# Editing a nanobody against a Brevundimonas DUF86 protein

The starting design was a nanobody (VHH) that sat against a largely helical surface of a DUF86 domain-containing protein from Brevundimonas. All structures and binding effects here were computed, so experiments might show something different.

Target sequence: MPLLSERDDDLALLDVMIEALDKVARYTAEVTADQFLASTLVQDAVALNFLVVGECANQLSNDAKMQAGDAPWPRIISLRNRIAHGYQFVDRLTIFGLAIEDADVLRATLGALRTELEAN

Starting nanobody: QVQLVESGGGLVQAGGSLRLSCAASGYISRIFIYGWFRQAPGKEREGVAAMLSSGGSTLYADSVKGRFTISRDKGKNTVYLQMDSLKPEDTATYYCAALDLYADTPDGDHWGQGTQVTVSS

Residues are numbered sequentially along each chain, without an antibody numbering scheme.

In CDR1, F32 lay against target T94, G97 and L98, while I33 covered target V90, L93 and T94. Framework F37 met target F89 and V90. CDR2 placed L52 on target L93 and G97, S57 on target F96, and L59 on target L37, F89 and L93, with S54 hydrogen bonding to target E101. In CDR3, L99 rested on target R82, which also formed a salt bridge with binder D109. Binder L101 touched target R75, T94 and L98 and made a backbone hydrogen bond to target S78.

## Candidate 1: I33G, L52V, L101M

The binder with I33G, L52V and L101M was predicted to fall far short of the starting design, the first incumbent. It could not be placed reliably, so its new contacts were unknown. Glycine removed the side chain covering target V90, L93 and T94, and valine shortened the one reaching target L93 and G97, making lost hydrophobic packing a plausible cause.

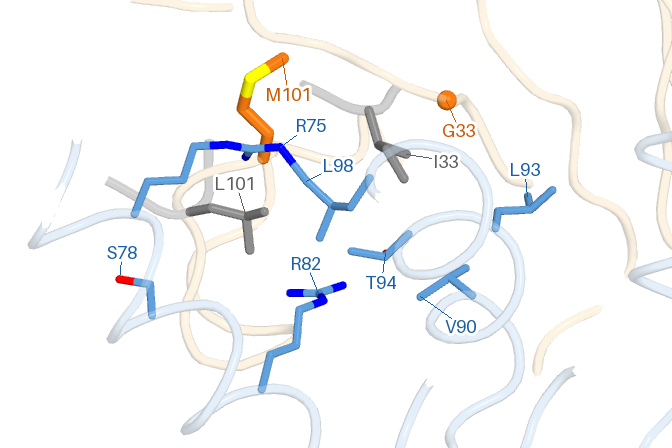
L101M and I33G near target R75, V90, L93 and T94, with old side chains gray, new ones orange and target residues blue. Only one of the repeated predictions is pictured each time, with dashes for its possible hydrogen bonds; the text counts only contacts that most of the models share.

## Candidate 2: F32H, I33W, L101Q

The CDR1 edits F32H and I33W, with L101Q in CDR3, greatly weakened predicted binding. No dependable pose emerged. Both side chains that had touched target L98 became more polar, and tryptophan may have crowded the space isoleucine had filled.

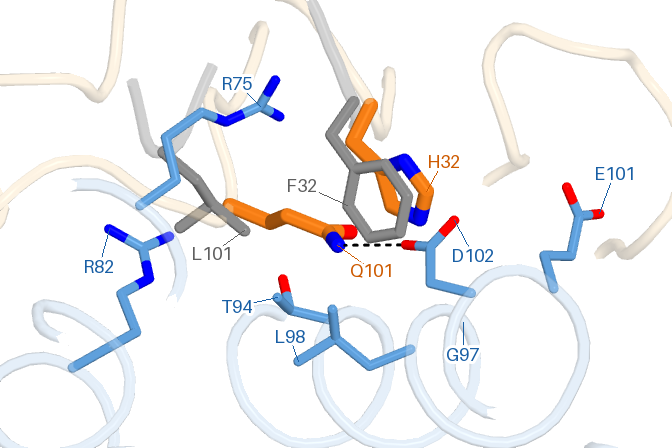
L101Q and F32H beside target R75, T94, G97 and L98.

## Candidate 3: F32Y, L52F, D109Y

Engineered into the incumbent, F32Y, L52F and D109Y sharply loosened modelled binding. The placement was uncertain, leaving only chemistry to reason from. The first two edits added a hydroxyl and a ring near target G97, while the third removed the charge that had paired with target R82.

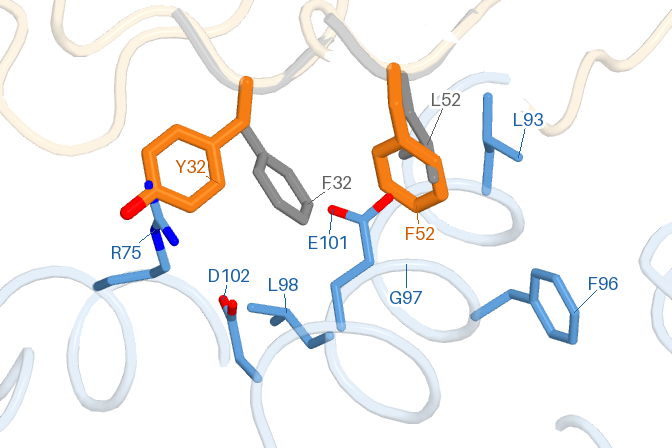
F32Y and L52F, laid onto the earlier design's pose, near target L93, F96, G97 and L98.

## Candidate 4: S57G, Y102W

The binder with S57G and Y102W was predicted to outbind the incumbent. In CDR2, glycine gave up serine's contact with target F96 and only grazed target A33 and L93. In CDR3, tryptophan settled against target R75, where tyrosine had merely brushed target P74 and R75. An indole offers arginine a broad surface, and glycine may have eased the loop's backbone, but neither effect was isolated. Both edits were carried forward.

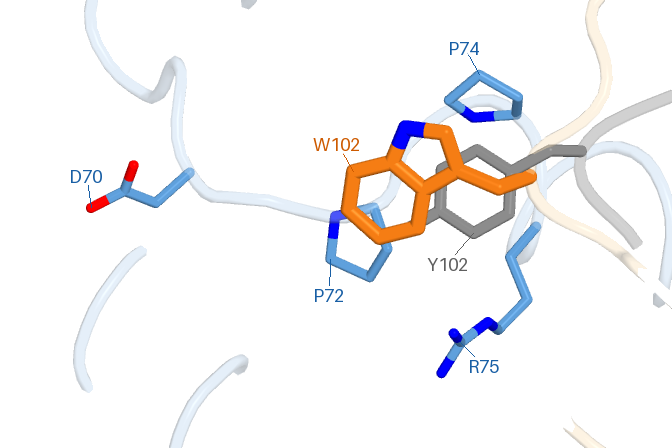
Y102W beside target P74 and R75.

## Candidate 5: I33F, S54G, L59R

I33F in CDR1, with S54G and L59R in CDR2, weakened computed binding severely. No reliable complex was obtained. Arginine brought charge to a position that had met hydrophobic target L37, F89 and L93, a likely mismatch. The binder also gained bulk at 33 and lost the hydroxyl that had bonded to target E101.

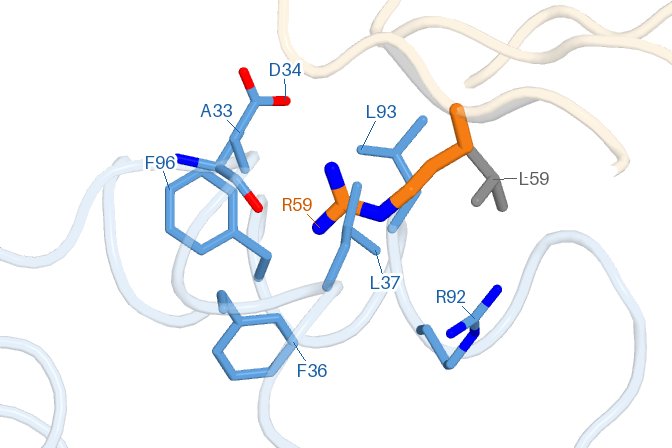
L59R, laid onto the earlier design's pose, near target L37, R92, L93 and F96.

## Candidate 6: F32H, G56A, T58G

Introduced together, F32H, G56A and T58G left predicted binding much looser, with no trustworthy pose. Histidine may have suited target T94, G97 and L98 less well than phenylalanine. Binder G56 and T58 had only skimmed the target, so any cost there might have come through CDR2's shape.

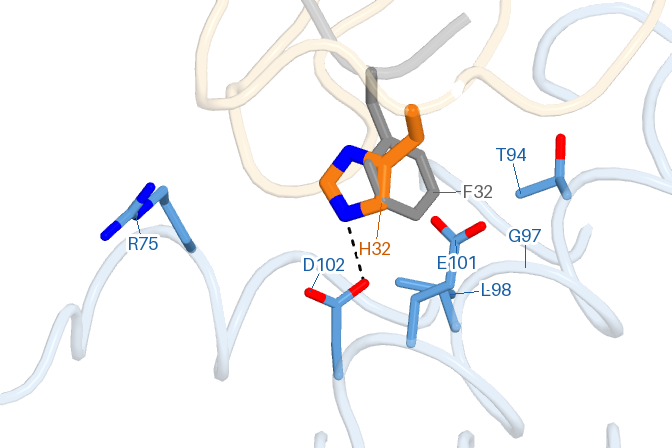
F32H beside target T94, G97 and L98.

## Candidate 7: F32L, S54R, W102Y

The binder with F32L, S54R and W102Y outperformed the incumbent in predicted binding. Leucine kept the contacts with target T94 and G97 but let go of target L98. Arginine lay against target E101 in place of serine's hydrogen bond; the opposite charges may have helped, although no salt bridge was modelled.

The restored binder Y102 had no stable contact, and binder D109 lost its salt bridge to target R82, so that pairing and the tryptophan contact both seemed dispensable. This became the incumbent, carrying F32L, S54R and S57G.

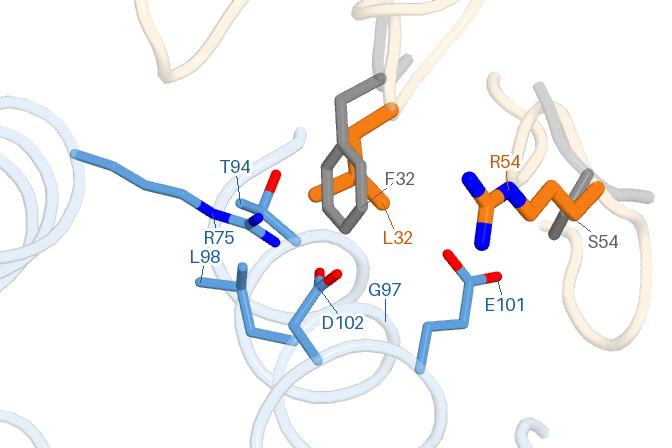
F32L and S54R near target T94, G97 and E101.

## Candidate 8: M51F, L99H

M51F in CDR2 and L99H in CDR3 greatly reduced expected binding. In the incumbent, M51 had grazed target L93 and L99 had rested on target T94; the candidate had no well-defined placement. A rigid ring at 51 might have disturbed CDR2, while histidine made an aliphatic contact more polar.

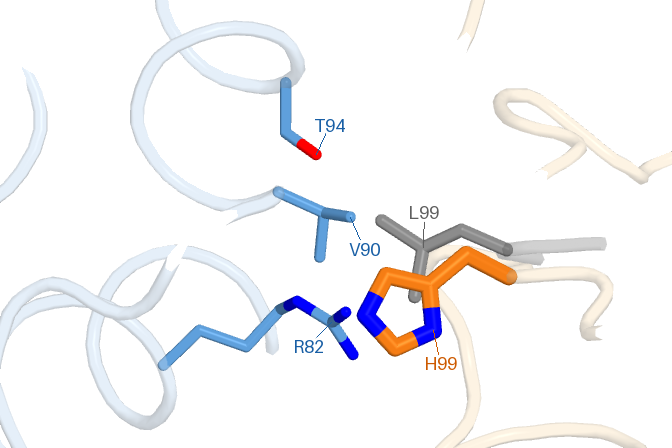
L99H near target R82, V90 and T94.

## Candidate 9: I33Q, L101Q

Built into the incumbent, I33Q and L101Q loosened modelled binding by a wide margin. Where isoleucine had simply packed, binder Q33 hydrogen bonded to the backbone of target V90 and T94 and to the T94 side chain, while still touching target L93 and T94. Binder Q101 met target R75 more fully than leucine had, and binder D109 regained its salt bridge.

However, binder L32 lost target G97, and binder F37 moved from target F89 to V90. The new hydrogen bonds may not have repaid the cost of taking polar groups out of water.

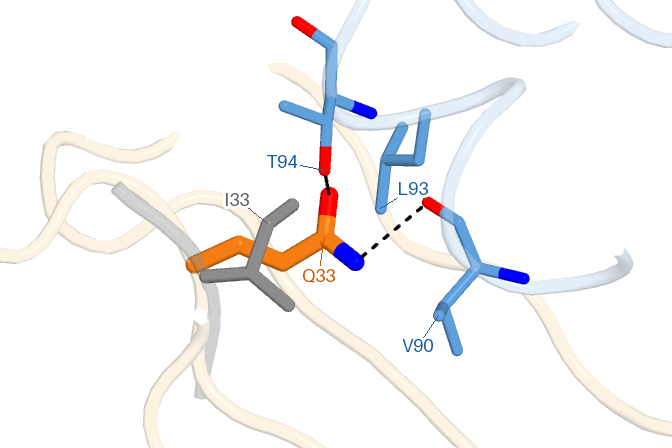
I33Q against target V90, L93 and T94.

## Candidate 10: L32S, Y102A, A103S

The binder with L32S, Y102A and A103S was predicted to trail the incumbent badly. Binder S32 lost target T94 and G97 and only brushed target R75. Binder A102 gained contact with that arginine, while position 103 still had no lasting partner. Binder I33 also lost target L93, and binder L99 lost target T94, suggesting that the central packing had loosened.

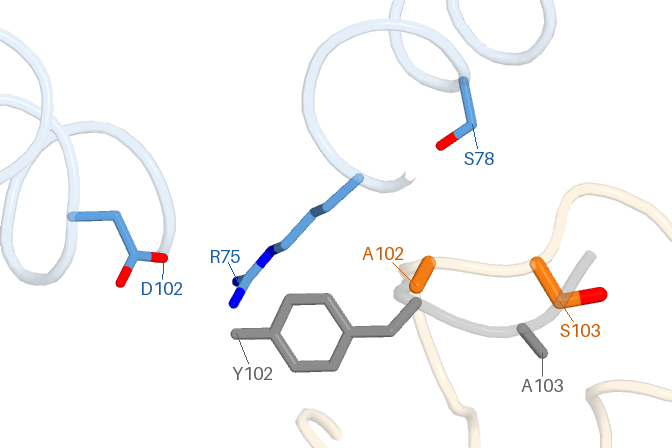
Y102A and A103S near target R75, S78 and D102.

## Candidate 11: G57L, L99H, D109S

G57L in CDR2, with L99H and D109S in CDR3, sharply weakened predicted binding. The complex could not be modelled with confidence. Binder D109 had held no steady contact in the incumbent, so new bulk near target A33 and L93, or histidine beside target T94, seemed likelier causes.

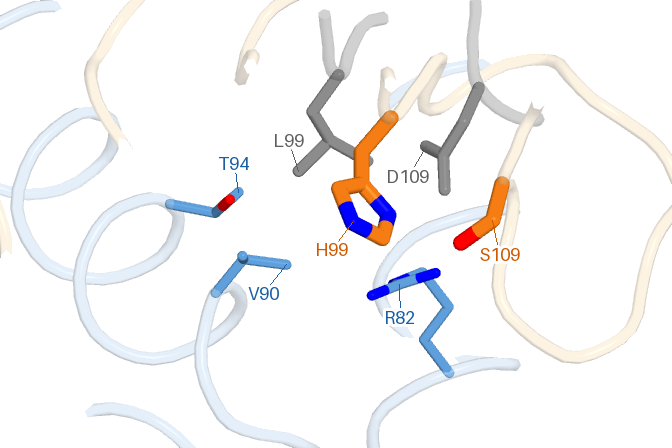
L99H and D109S near target R82, V90 and T94.

## Candidate 12: I33V, L101F

Engineered into the incumbent, I33V and L101F loosened computed binding, plainly but not drastically. The shorter valine kept target L93 and T94 but lost V90. Phenylalanine packed against target L79 and L98, where leucine had made only light contacts. Binder F37 traded target F89 for V90, and binder L52 lost target G97. Keeping an aliphatic side chain at 33 may have limited the damage.

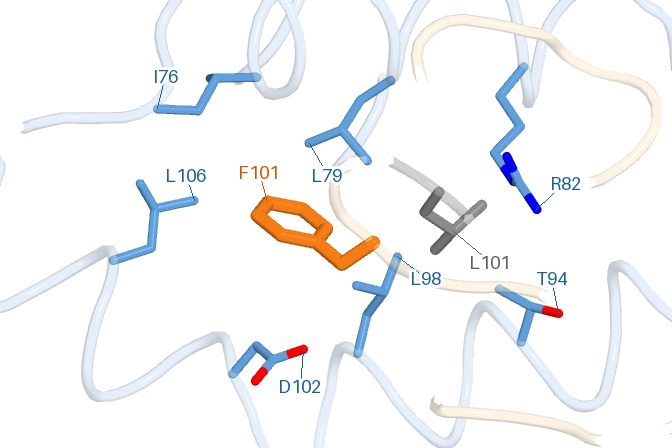
L101F among target L79, R82, T94 and L98.

## Candidate 13: L52V, G57R, L59F

The binder with L52V, G57R and L59F fell far below the incumbent in predicted affinity and had no convincing pose. Both CDR2 leucines had touched target L93, with L52 also covering target F96 and G97. Shortening one and enlarging the other, with arginine added nearby, probably spoiled that fit.

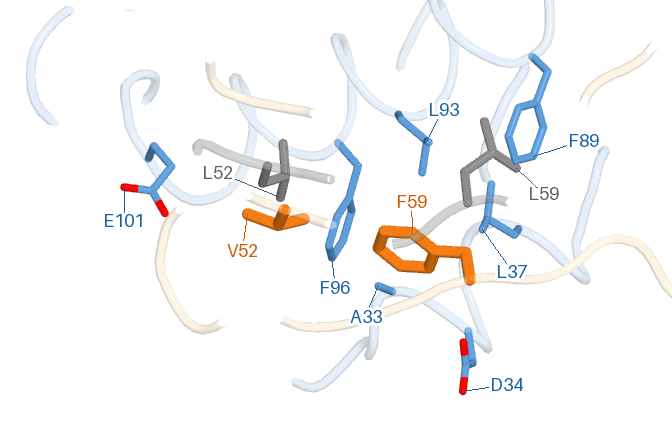
L59F and L52V near target L37, F89, L93 and F96.

## Candidate 14: L52I, G56E

The CDR2 edits L52I and G56E greatly weakened modelled binding. Isoleucine retained target L93 and F96 but lost G97, while glutamate skimmed target A33 and F96 as glycine had. Such small contact changes did not explain so large a drop. Branching nearer the backbone at 52, or losing flexibility at 56, may have contributed.

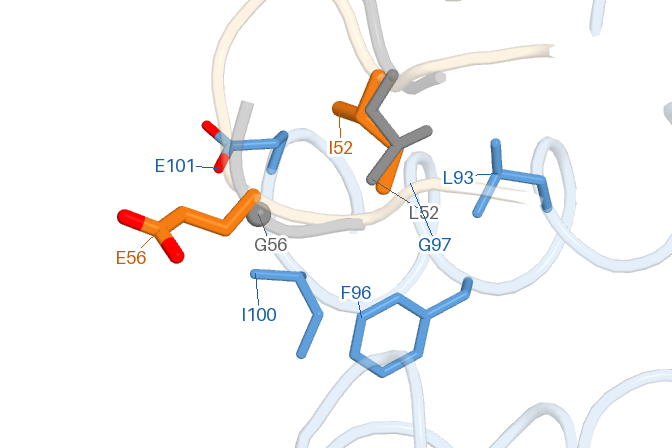
L52I and G56E near target L93, F96, G97 and E101.

## Candidate 15: G55L, L101G

Added to the incumbent, G55L and L101G made expected binding far looser. Binder L55 packed against target I100 and E101, where glycine had hardly reached E101. Binder G101, like the leucine before it, made only glancing contacts. Binder L99 slid from target T94 to V90, and binder D109 regained its salt bridge. Binder L101 may have been supporting CDR3's shape, or G55 the CDR2 turn.

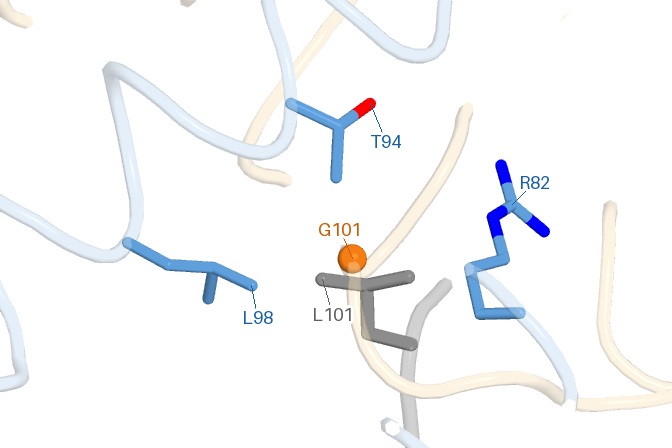
L101G near target R82, T94 and L98.

## Candidate 16: L32Q, T58D, Y102T

The binder with L32Q, T58D and Y102T was computed to bind far less well than the incumbent. Glutamine exchanged packing on target T94 and G97 for a hydrogen bond to target E101. Binder D58 kept only a light touch on target L37, and binder T102 picked up target R75. The pose shifted, with binder I33, L52 and L99 losing target V90, G97 and T94, respectively. The new contacts apparently could not replace that packing.

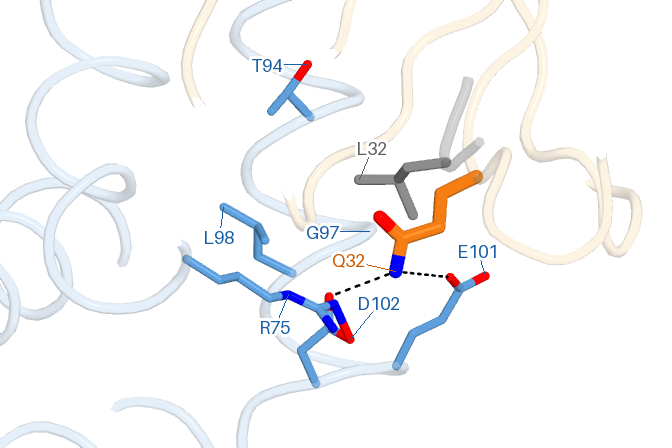
L32Q near target T94, G97 and E101.

## Candidate 17: L52I, R54F, L101A

L52I and R54F in CDR2, with L101A in CDR3, cut predicted binding steeply. Isoleucine kept target L93 and G97 but lost F96. Phenylalanine reached target I100 as well as E101, though without arginine's complementary charge, and alanine only grazed target R82 and T94. Binder L99 moved from target T94 to V90. The drop came despite a hydrogen bond from binder Y102 to target D102 and the return of binder D109's salt bridge.

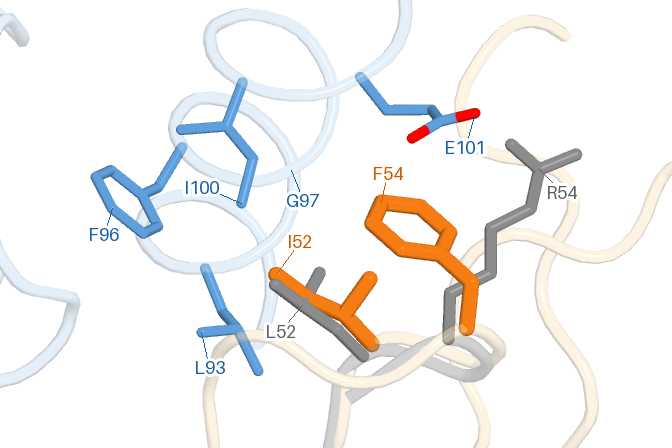
L52I and R54F near target F96, G97, I100 and E101.

## Candidate 18: L52Y, L99I

Placed in the incumbent, L52Y and L99I greatly loosened modelled binding. Tyrosine left target L93 and G97, lying against target A33, F96 and E101 and hydrogen bonding to the glutamate. Isoleucine met target V90 instead of T94. Binder L32 traded target T94 for E101, binder F37 lost target F89, and binder G57 gained a backbone hydrogen bond to target D34. Contacts at the edge seemed a poor exchange for those at the centre.

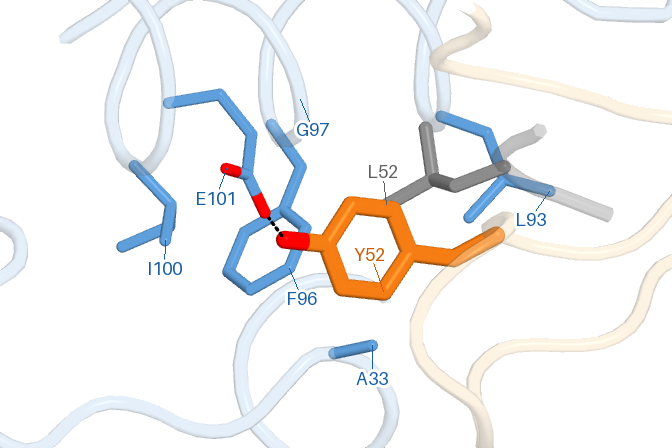
L52Y among target A33, L93, F96 and E101.

## The best design

Candidate 7 was the best overall, carrying F32L, S54R and S57G. It was predicted to bind far better than the start, and its interface was modelled with moderate confidence.

Final sequence: QVQLVESGGGLVQAGGSLRLSCAASGYISRILIYGWFRQAPGKEREGVAAMLSRGGGTLYADSVKGRFTISRDKGKNTVYLQMDSLKPEDTATYYCAALDLYADTPDGDHWGQGTQVTVSS

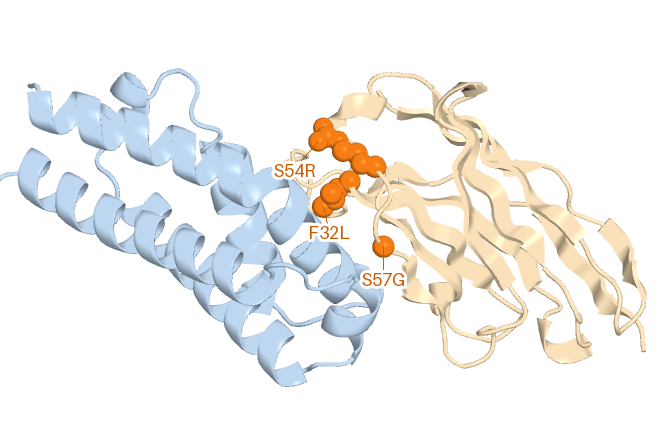
The final complex, with the target pale blue, the binder pale orange and side chains that differ from the start as orange spheres.

## What this target wanted from a binder

The predictions favored medium-sized aliphatic side chains around target V90, L93, T94, F96 and G97. Binder L32, I33, L52, L59 and L99 carried that packing, with binder F37 on target F89. Leucines at 32 and 52 both reached target G97, plausibly filling the hollow that glycine leaves on a helix. At the edge, the preferred design had arginine at 54 beside target E101 and glycines at 55 through 57. It also kept binder L101, whose replacements all appeared in candidates with weaker predicted binding.

The predictions disfavored candidates with polar side chains at binder 32, 33, 59 or 99, changes of size or branching at 33, 52, 59 or 99, or added bulk in the CDR2 glycines. Extra hydrogen bonds and the salt bridge to target R82 did not rescue candidates that lost central packing. Because every candidate combined edits, these preferences for individual positions remained inferences.